Scientist: The target is a vWA domain-containing protein from an unclassified Streptomyces, possibly just one domain of it: MALSLRKVEESAPALVSLYKKAGESLRRHGIDGQRVAVYLVVDHSGSMKPYYADGSVQALADRVLGLSAQLDDDGRIPVVFFSTDVDAETEIALDDHEGRIERIVAGLGHMGKTSYHLAMDAVIDHYLDSGTDAPALVVFQTDGGPISRPAAERYVCKAARLPLFWQFVGFGDPDSRQFDFLRRLDDLAVPEKRVVDNAGFFHAGRDPRRLPDGELYDRLVSGFPAWLAAARAQGIVRS

The starting binder is a nanobody: EVQLVESGGGVVQPGGSLRLSCVASRIRSRINSAAWYRQTPGNQRDWLATINRIGFTAYADSVKGRFTVSRDNAKNTVYLQMNSLRPEDTALYYCRDSRDRYWGQGTLVTVSS

Structure prediction before any mutation:
């Protein structure tokens, strides 16, 4: 169930506009009454440094918190930071969102490459430990391709049997070949390669903060309703 | 927090085999997803293989076909079977659980004639 507008106003008044925009998008997609476990996965590779410095990562985190407040009632989301490894697994919260990304990454060491499959493992482990039967939306942000395309492909295909939808979000040059893997996710044919179409991708551009909130929310959730229907039909989502 | 302890390293001739073990240090800690890495002096740790708790496996190209990761949940242990070892495989080998932020001591593998 969603947090009420009143609770959002009390806990995070700066995020009220995002909460409202998220609600509008969910209503447009017919999932505004759906409980969803929301995850944020953030690329912590060396090339991401400008996006941490200019507030793009914090802005995405705030936007995902606003979305989560419409889909869950605890005002917190699990966040995974990854590079060569999972660099951090923690939470962000409505009532402690300002400057939170900077505080998390200040304690982290070197920034490596992009092991998608290890980040996916962290989310899967967290989801299984939670005991929830709610479907999950995983907002998976990156500025490049996976360190191992075969490992990432295998994970996306095998994870189709799990009640998680993987929404990939690209930062940077939309024409970069770094996004070739993500652009080809639809080539993982149903049913031959995976049981359902469990992943989507869109590019937020070189300055992700310039993408309007409503458009961002529409892109974040656009694939979820069709996936949810298919996952329920297959018995993957039971709630 | 799960802390894993590596063992099974040693000296072996080229073409030989070794089996590394990765065990949770606390009895009540269950291994979630485990990944194997190796490191040579002056270099970053390289990912080699992963096995997650529901049986997904993946391998780096450099070891695919020669190394096999497996797990025995009853023993709370993950293994790395290394076959057809080469001098280039000489390194400190580490395993780490997906929920652990710390590295263990590692186990040294030396492949030399």
């Amino acid at each position: 169930m969603a947090l009420s507008l009143r609770k959002v106003e009390e806990s995070a008044p700066a995020l009220v506009s995002l909460y409202k925009k998220a609600g509008e998008s969910l209503r447009r997609h017919g999932i505004d009454g759906q409980r969803v476990a929301v995850y944020l996965v953030v690329d912590h590779s060396g090339s991401m440094k400008p996006y941490y410095a200019d507030g793009s990562v914090q802005a995405l985190a705030d936007r995902v918190l606003g979305l989560s407040a419409q889909l869950d009632d605890d005002g917190r989301i699990p966040v995974v930071f990854f590079s060569t490894d999972v660099d951090a697994e923690t939470e962000i919260a409505l009532d402690d969102h300002e400057g939170r990304i900077e505080r998390i990454v200040a304690g982290l060491g070197h920034m490596g490459k992009t092991s998608y499959h290890l980040a996916m493992d962290a989310v899967i482990d967290h989801y299984l430990d939670s005991g929830t039967d709610a479907p999950a939306l995983v907002v998976f942000q990156t500025d490049g391709g996976p360190i191992s395309r075969p490992a990432a492909e295998r994970y996306v295909c095998k994870a189709a049997r799990l009640p998680l939808f993987w929404q990939f979000v690209g930062f940077g040059d939309p024409d970069s070949r770094q996004f070739d893997f993500l652009r080809r996710l639809d080539d993982l044919a149903v049913p031959e390669k995976r049981v359902v179409d469990n992943a989507g991708f869109f590019h937020a551009g070189r300055d992700p903060r310039r993408l309007p909130d409503g458009e961002l929310y529409d892109r974040l959730v656009s694939g979820f309703p069709a996936w949810l229907a298919a996952a329920r039909a297959q018995g993957i989502v039971r709630s | 927090e799960v802390q894993l302890v590596e063992s099974g390293g040693g000296v072996v001739q080229p073409g030989g085999s070794l089996r590394l073990s990765c065990v949770a240090s606390r009895i009540r800690s269950r291994i979630n997803s485990a990944a194997w890495y190796r490191q040579t002096p002056g270099n970053q740790r390289d990912w080699l293989a992963t096995i997650n708790r529901i049986g997904f496996t993946a391998y780096a190209d450099s070891v695919k076909g020669r190394f096999t990761v497996s797990r025995d949940n009853a023993k709370n242990t993950v293994y790395l079977q290394m076959n057809s070892l080469r001098p280039e495989d000489t390194a400190l080998y580490y395993c780490r659980d997906s929920r652990d932020r710390y590295w263990g001591q590692g186990t040294l593998v030396t492949v030399s004639s």

Colleague: All structures and binding outcomes here are computer predictions, not measurements.

Scientist: The first trial is R99T, numbering sequentially along each chain. R99, in the binder's CDR3, lies against the target's E89 and forms a salt bridge with it. Would the mutation hurt the binder's grip?

Colleague: Yes, it is predicted to weaken binding greatly, leaving no reliable bound arrangement. Threonine is short and uncharged, so it probably cannot replace arginine's link to that acidic strand residue. The starting design remains the template, our best so far.

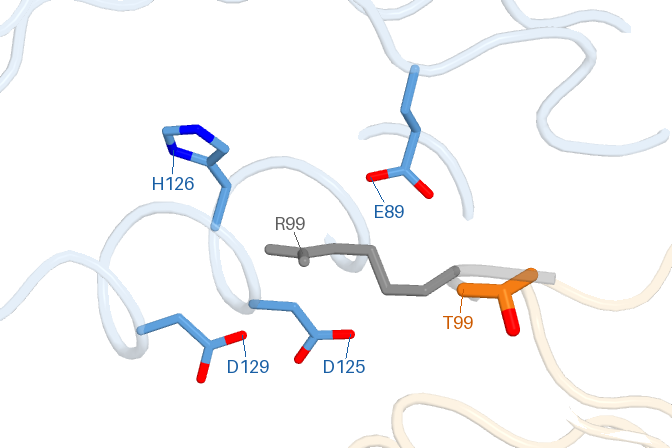
R99T near target E89, D125, H126 and D129, with the old side chain gray, the new one orange and target residues blue. In every panel, a dashed line is a polar contact in that particular model; the description keeps to bonds found in a majority of the models.

Scientist: Binder F56, in CDR2, rests on target Y155, K158 and A159, while R101, in CDR3, only grazes target D87. Tighter or looser binding after F56K/R101Q?

Colleague: Much looser, by prediction, and the binder cannot be placed with confidence. Lysine would replace an aromatic ring with a positive charge beside target K158, while glutamine removes a positive charge near D87. Either could hurt, and this trial cannot separate them.

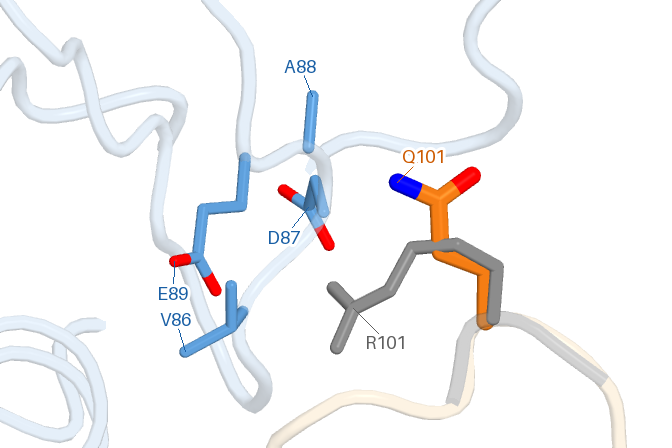
R101Q, with the variant laid onto the earlier design's pose, near target V86, D87, A88 and E89.

Scientist: The binder's S98, in CDR3, hydrogen-bonds to target D125. Would S98R strengthen the grip?

Colleague: Yes, it strengthens predicted binding. R98 forms salt bridges with both E89 and D125 and lies against D121, A122 and D125. Its length and charge seem to suit this acidic area, linking a strand to a helix. That apparently outweighs losing binder R30's salt bridge to D129 and binder S33's packing against D121. S98R joins the template.

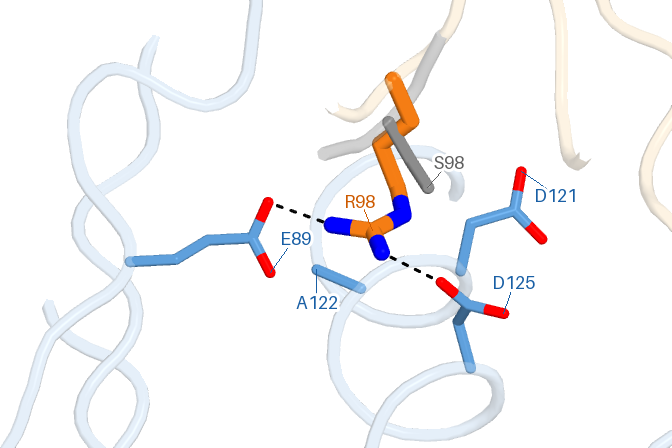
S98R with target E89, D121, A122 and D125.

Scientist: In this template, binder R99 only brushes target D125. Is the R99Y version a better binder?

Colleague: No, it is predicted to be a poorer one. Tyrosine just skims D125 and D129, so the contacts explain little. Perhaps a positive charge helps near this acidic surface even without a steady salt bridge. R99 stays.

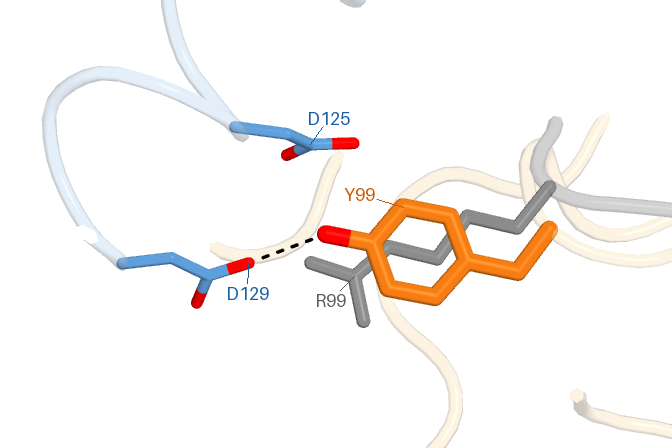
R99Y beside target D125 and D129.

Scientist: Binder R53, in CDR2, makes salt bridges to target D125 and D129 and leans on L128. Does the R53Q variant hold on as well?

Colleague: No, it is expected to hold on less well. Glutamine hydrogen-bonds to both aspartates, and binder N32 gains a hydrogen bond to D129, but the salt bridges and this position's L128 contact are gone. Neutral hydrogen bonds seem an incomplete substitute for arginine's charge and reach.

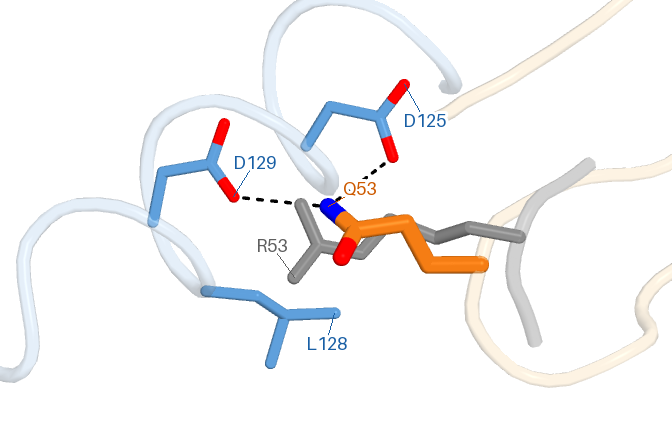
R53Q with target D125, L128 and D129.

Scientist: The binder's R96, in CDR3, forms a salt bridge with D85 on a target loop. Does R96G make the binder stickier?

Colleague: No, less sticky in the prediction. Glycine has no side chain to offer and makes no lasting contact with the target. Binder R30 regains its salt bridge to D129, but that apparently does not make up for losing the one to D85.

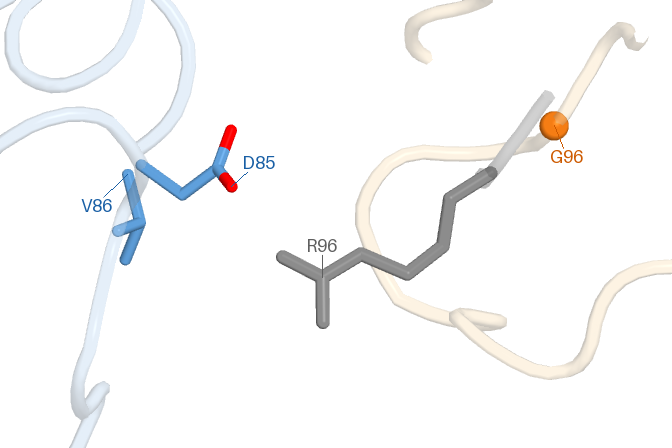
R96G near target D85 and V86.

Scientist: Binder I54, in CDR2, sits against target L162. Would I54L hurt the grip?

Colleague: No, it is predicted to improve it. Leucine keeps the L162 contact and adds one with L128. The two side chains are equally large, but leucine branches farther from the backbone, which probably fits better between these hydrophobic target residues. The template now carries I54L/S98R.

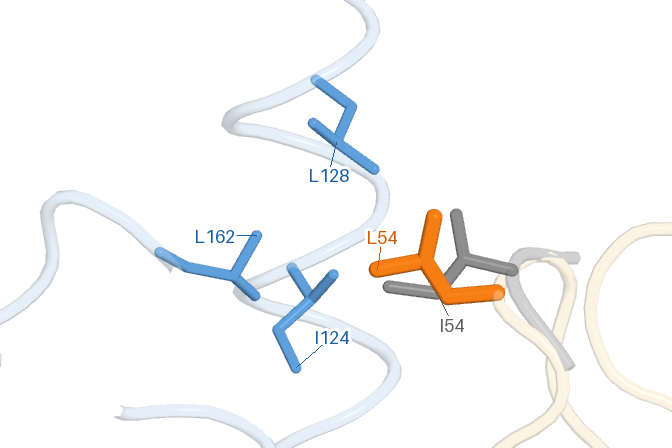
I54L with target I124, L128 and L162.

Scientist: Back to binder F56, lying on the target helix at Y155, K158 and A159. Tighter or looser after F56P?

Colleague: Far looser, the prediction says, with no dependable binding position. Proline lacks the broad ring that covers this patch, and it also constrains the backbone. With only F56 changed, this suggests that the phenylalanine matters in its own right, though a distorted CDR2 could contribute.

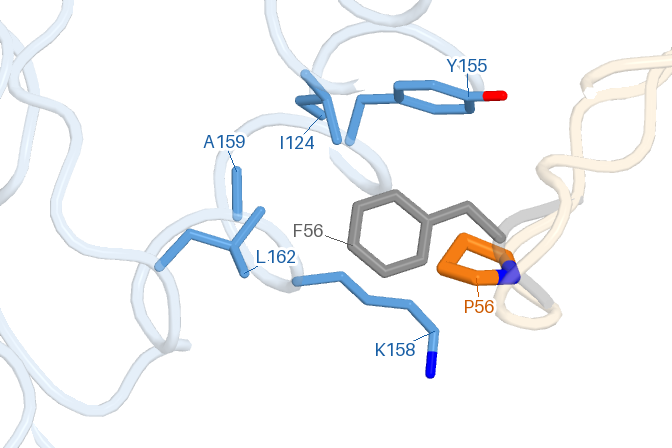
F56P, with the variant laid onto the earlier design's pose, near target I124, Y155, K158, A159 and L162.

Scientist: Binder S33, in CDR1, now hydrogen-bonds to target D121 and nestles against it. Would S33R strengthen the grip?

Colleague: No, it sharply weakens the predicted grip, and no trustworthy complex emerges. A positive charge looks attractive among these aspartates, but serine is already close to the target. Arginine is probably too bulky for the space.

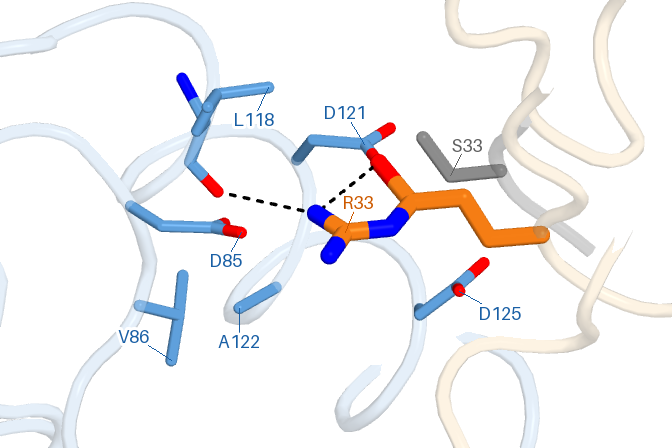
S33R with target D85, V86, L118, D121, A122 and D125.

Scientist: Next door in the binder's CDR1, N32 rests against target D125. Is the N32H version a better binder than the template?

Colleague: No, they are predicted to be on par. Histidine touches D125 and D129 only lightly, while binder R53 gains packing against D125. The small changes may cancel, or this position may simply contribute little. The template keeps N32.

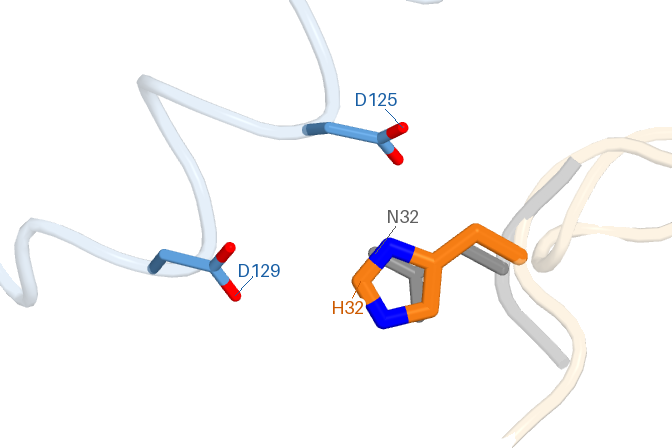
N32H beside target D125 and D129.

Scientist: Binder L54 contacts target L128 and L162, and F56 covers Y155, K158 and A159. Does the L54F/F56V variant hold on as well as the template?

Colleague: No, it is predicted to hold on far less well, and where it would sit is uncertain. Phenylalanine may crowd the two target leucines, and valine may be too small to cover the helix. All the variants lacking F56 fare badly, but the blame here cannot be assigned to one mutation.

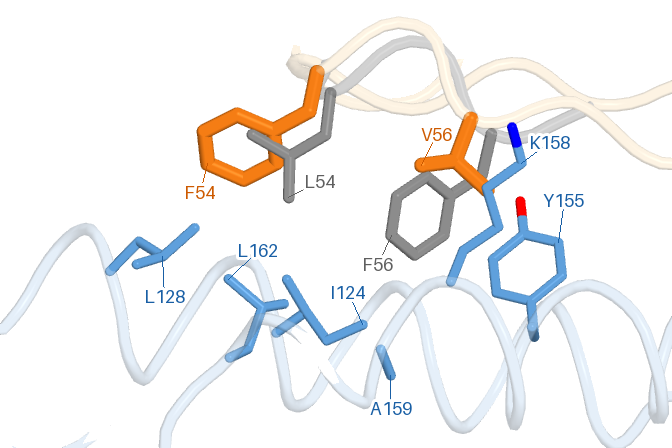
L54F/F56V with target I124, L128, Y155, K158, A159 and L162.

Scientist: Returning to binder R96 and its salt bridge with target D85, does R96N make the binder stickier?

Colleague: No, it is modelled as less sticky. Asparagine finds no stable target contact, although binder R53 gains packing against D125. Together with R96G, this suggests that D85 calls for a long, positive partner, and a short polar one is not enough.

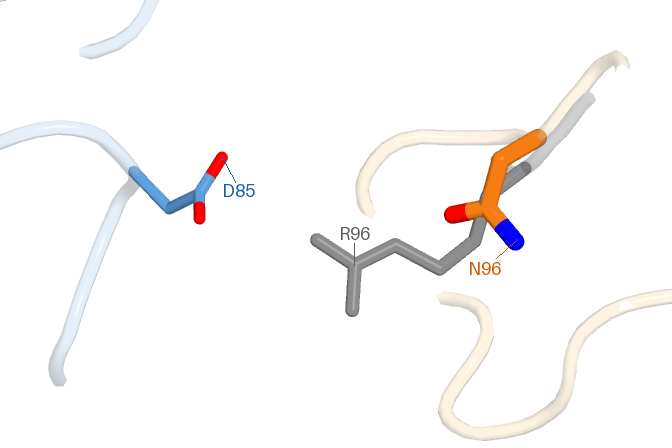
R96N near target D85.

Scientist: Binder R53 still pairs with target D125 and D129 and lies against L128. Would R53N hurt the grip?

Colleague: Yes, it would severely weaken predicted binding, with no convincing placement on the target. Asparagine lacks the charge, as glutamine does, and is shorter still. It may be unable to make even the hydrogen bonds that glutamine manages, which would explain the larger loss.

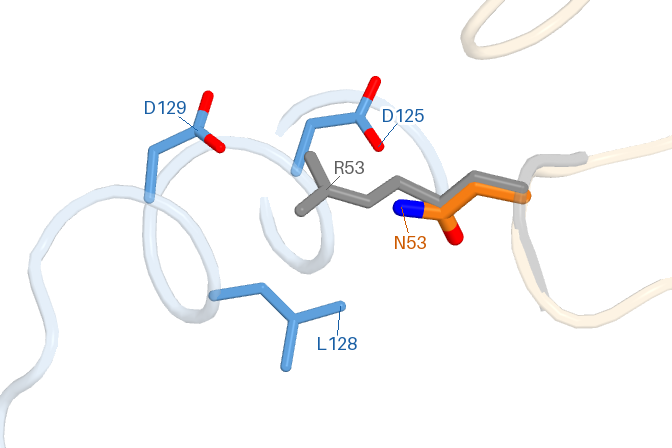
R53N, with the variant laid onto the earlier design's pose, near target D125, L128 and D129.

Scientist: Binder S33 hydrogen-bonds to target D121 and sits against it, while Y59, in CDR2, has only a glancing contact with target S148. Tighter or looser after S33T/Y59K?

Colleague: Much tighter, according to the prediction. T33 keeps both interactions with D121, and K59 has no consistent target contact, so the contacts do not explain the gain. Threonine's extra methyl group might improve the fit without arginine's bulk, and lysine might add attraction to the acidic surface from a distance. Neither is tried alone, so the credit is shared, and both enter the template.

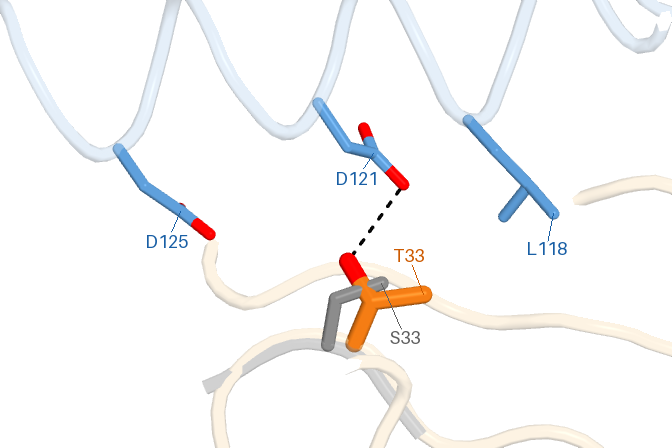
S33T with target L118, D121 and D125.

Scientist: Which design is best overall?

Colleague: The one carrying S33T/I54L/Y59K/S98R. It has a confidently modelled interface and is predicted to bind far better than the start: EVQLVESGGGVVQPGGSLRLSCVASRIRSRINTAAWYRQTPGNQRDWLATINRLGFTAKADSVKGRFTVSRDNAKNTVYLQMNSLRPEDTALYYCRDRRDRYWGQGTLVTVSS

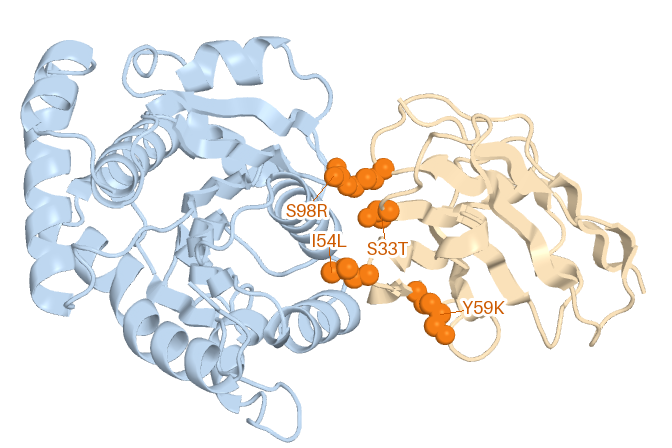
The whole final complex, with the target pale blue, the binder pale orange and side chains that differ from the start as orange spheres.

Scientist: So what does this target want from a binder?

Colleague: The predictions favor long, positive side chains facing its acidic residues: binder R53 for D125 and D129, R96 for D85, and R98 for E89 and D125. Keeping R99 is favored too, even when it has little direct contact.

Beside that charged area, they favor well-fitted hydrophobic groups, with binder L54 against target L128 and L162, and the ring of F56 on Y155, K158 and A159. Target D121 takes hydrogen bonds from binder T33 and N52, and position 33 appears to need a small polar side chain, with threonine favored in combination with K59. Binder T50 and A58 add contacts with target H117 and A151, though neither is varied here, and position 32 tolerates histidine.

The predictions argue against swapping the arginines at 53, 96 or 99 for neutral residues, giving up F56, or putting arginine at 33. Positive charge seems to help only where the side chain has room to fit.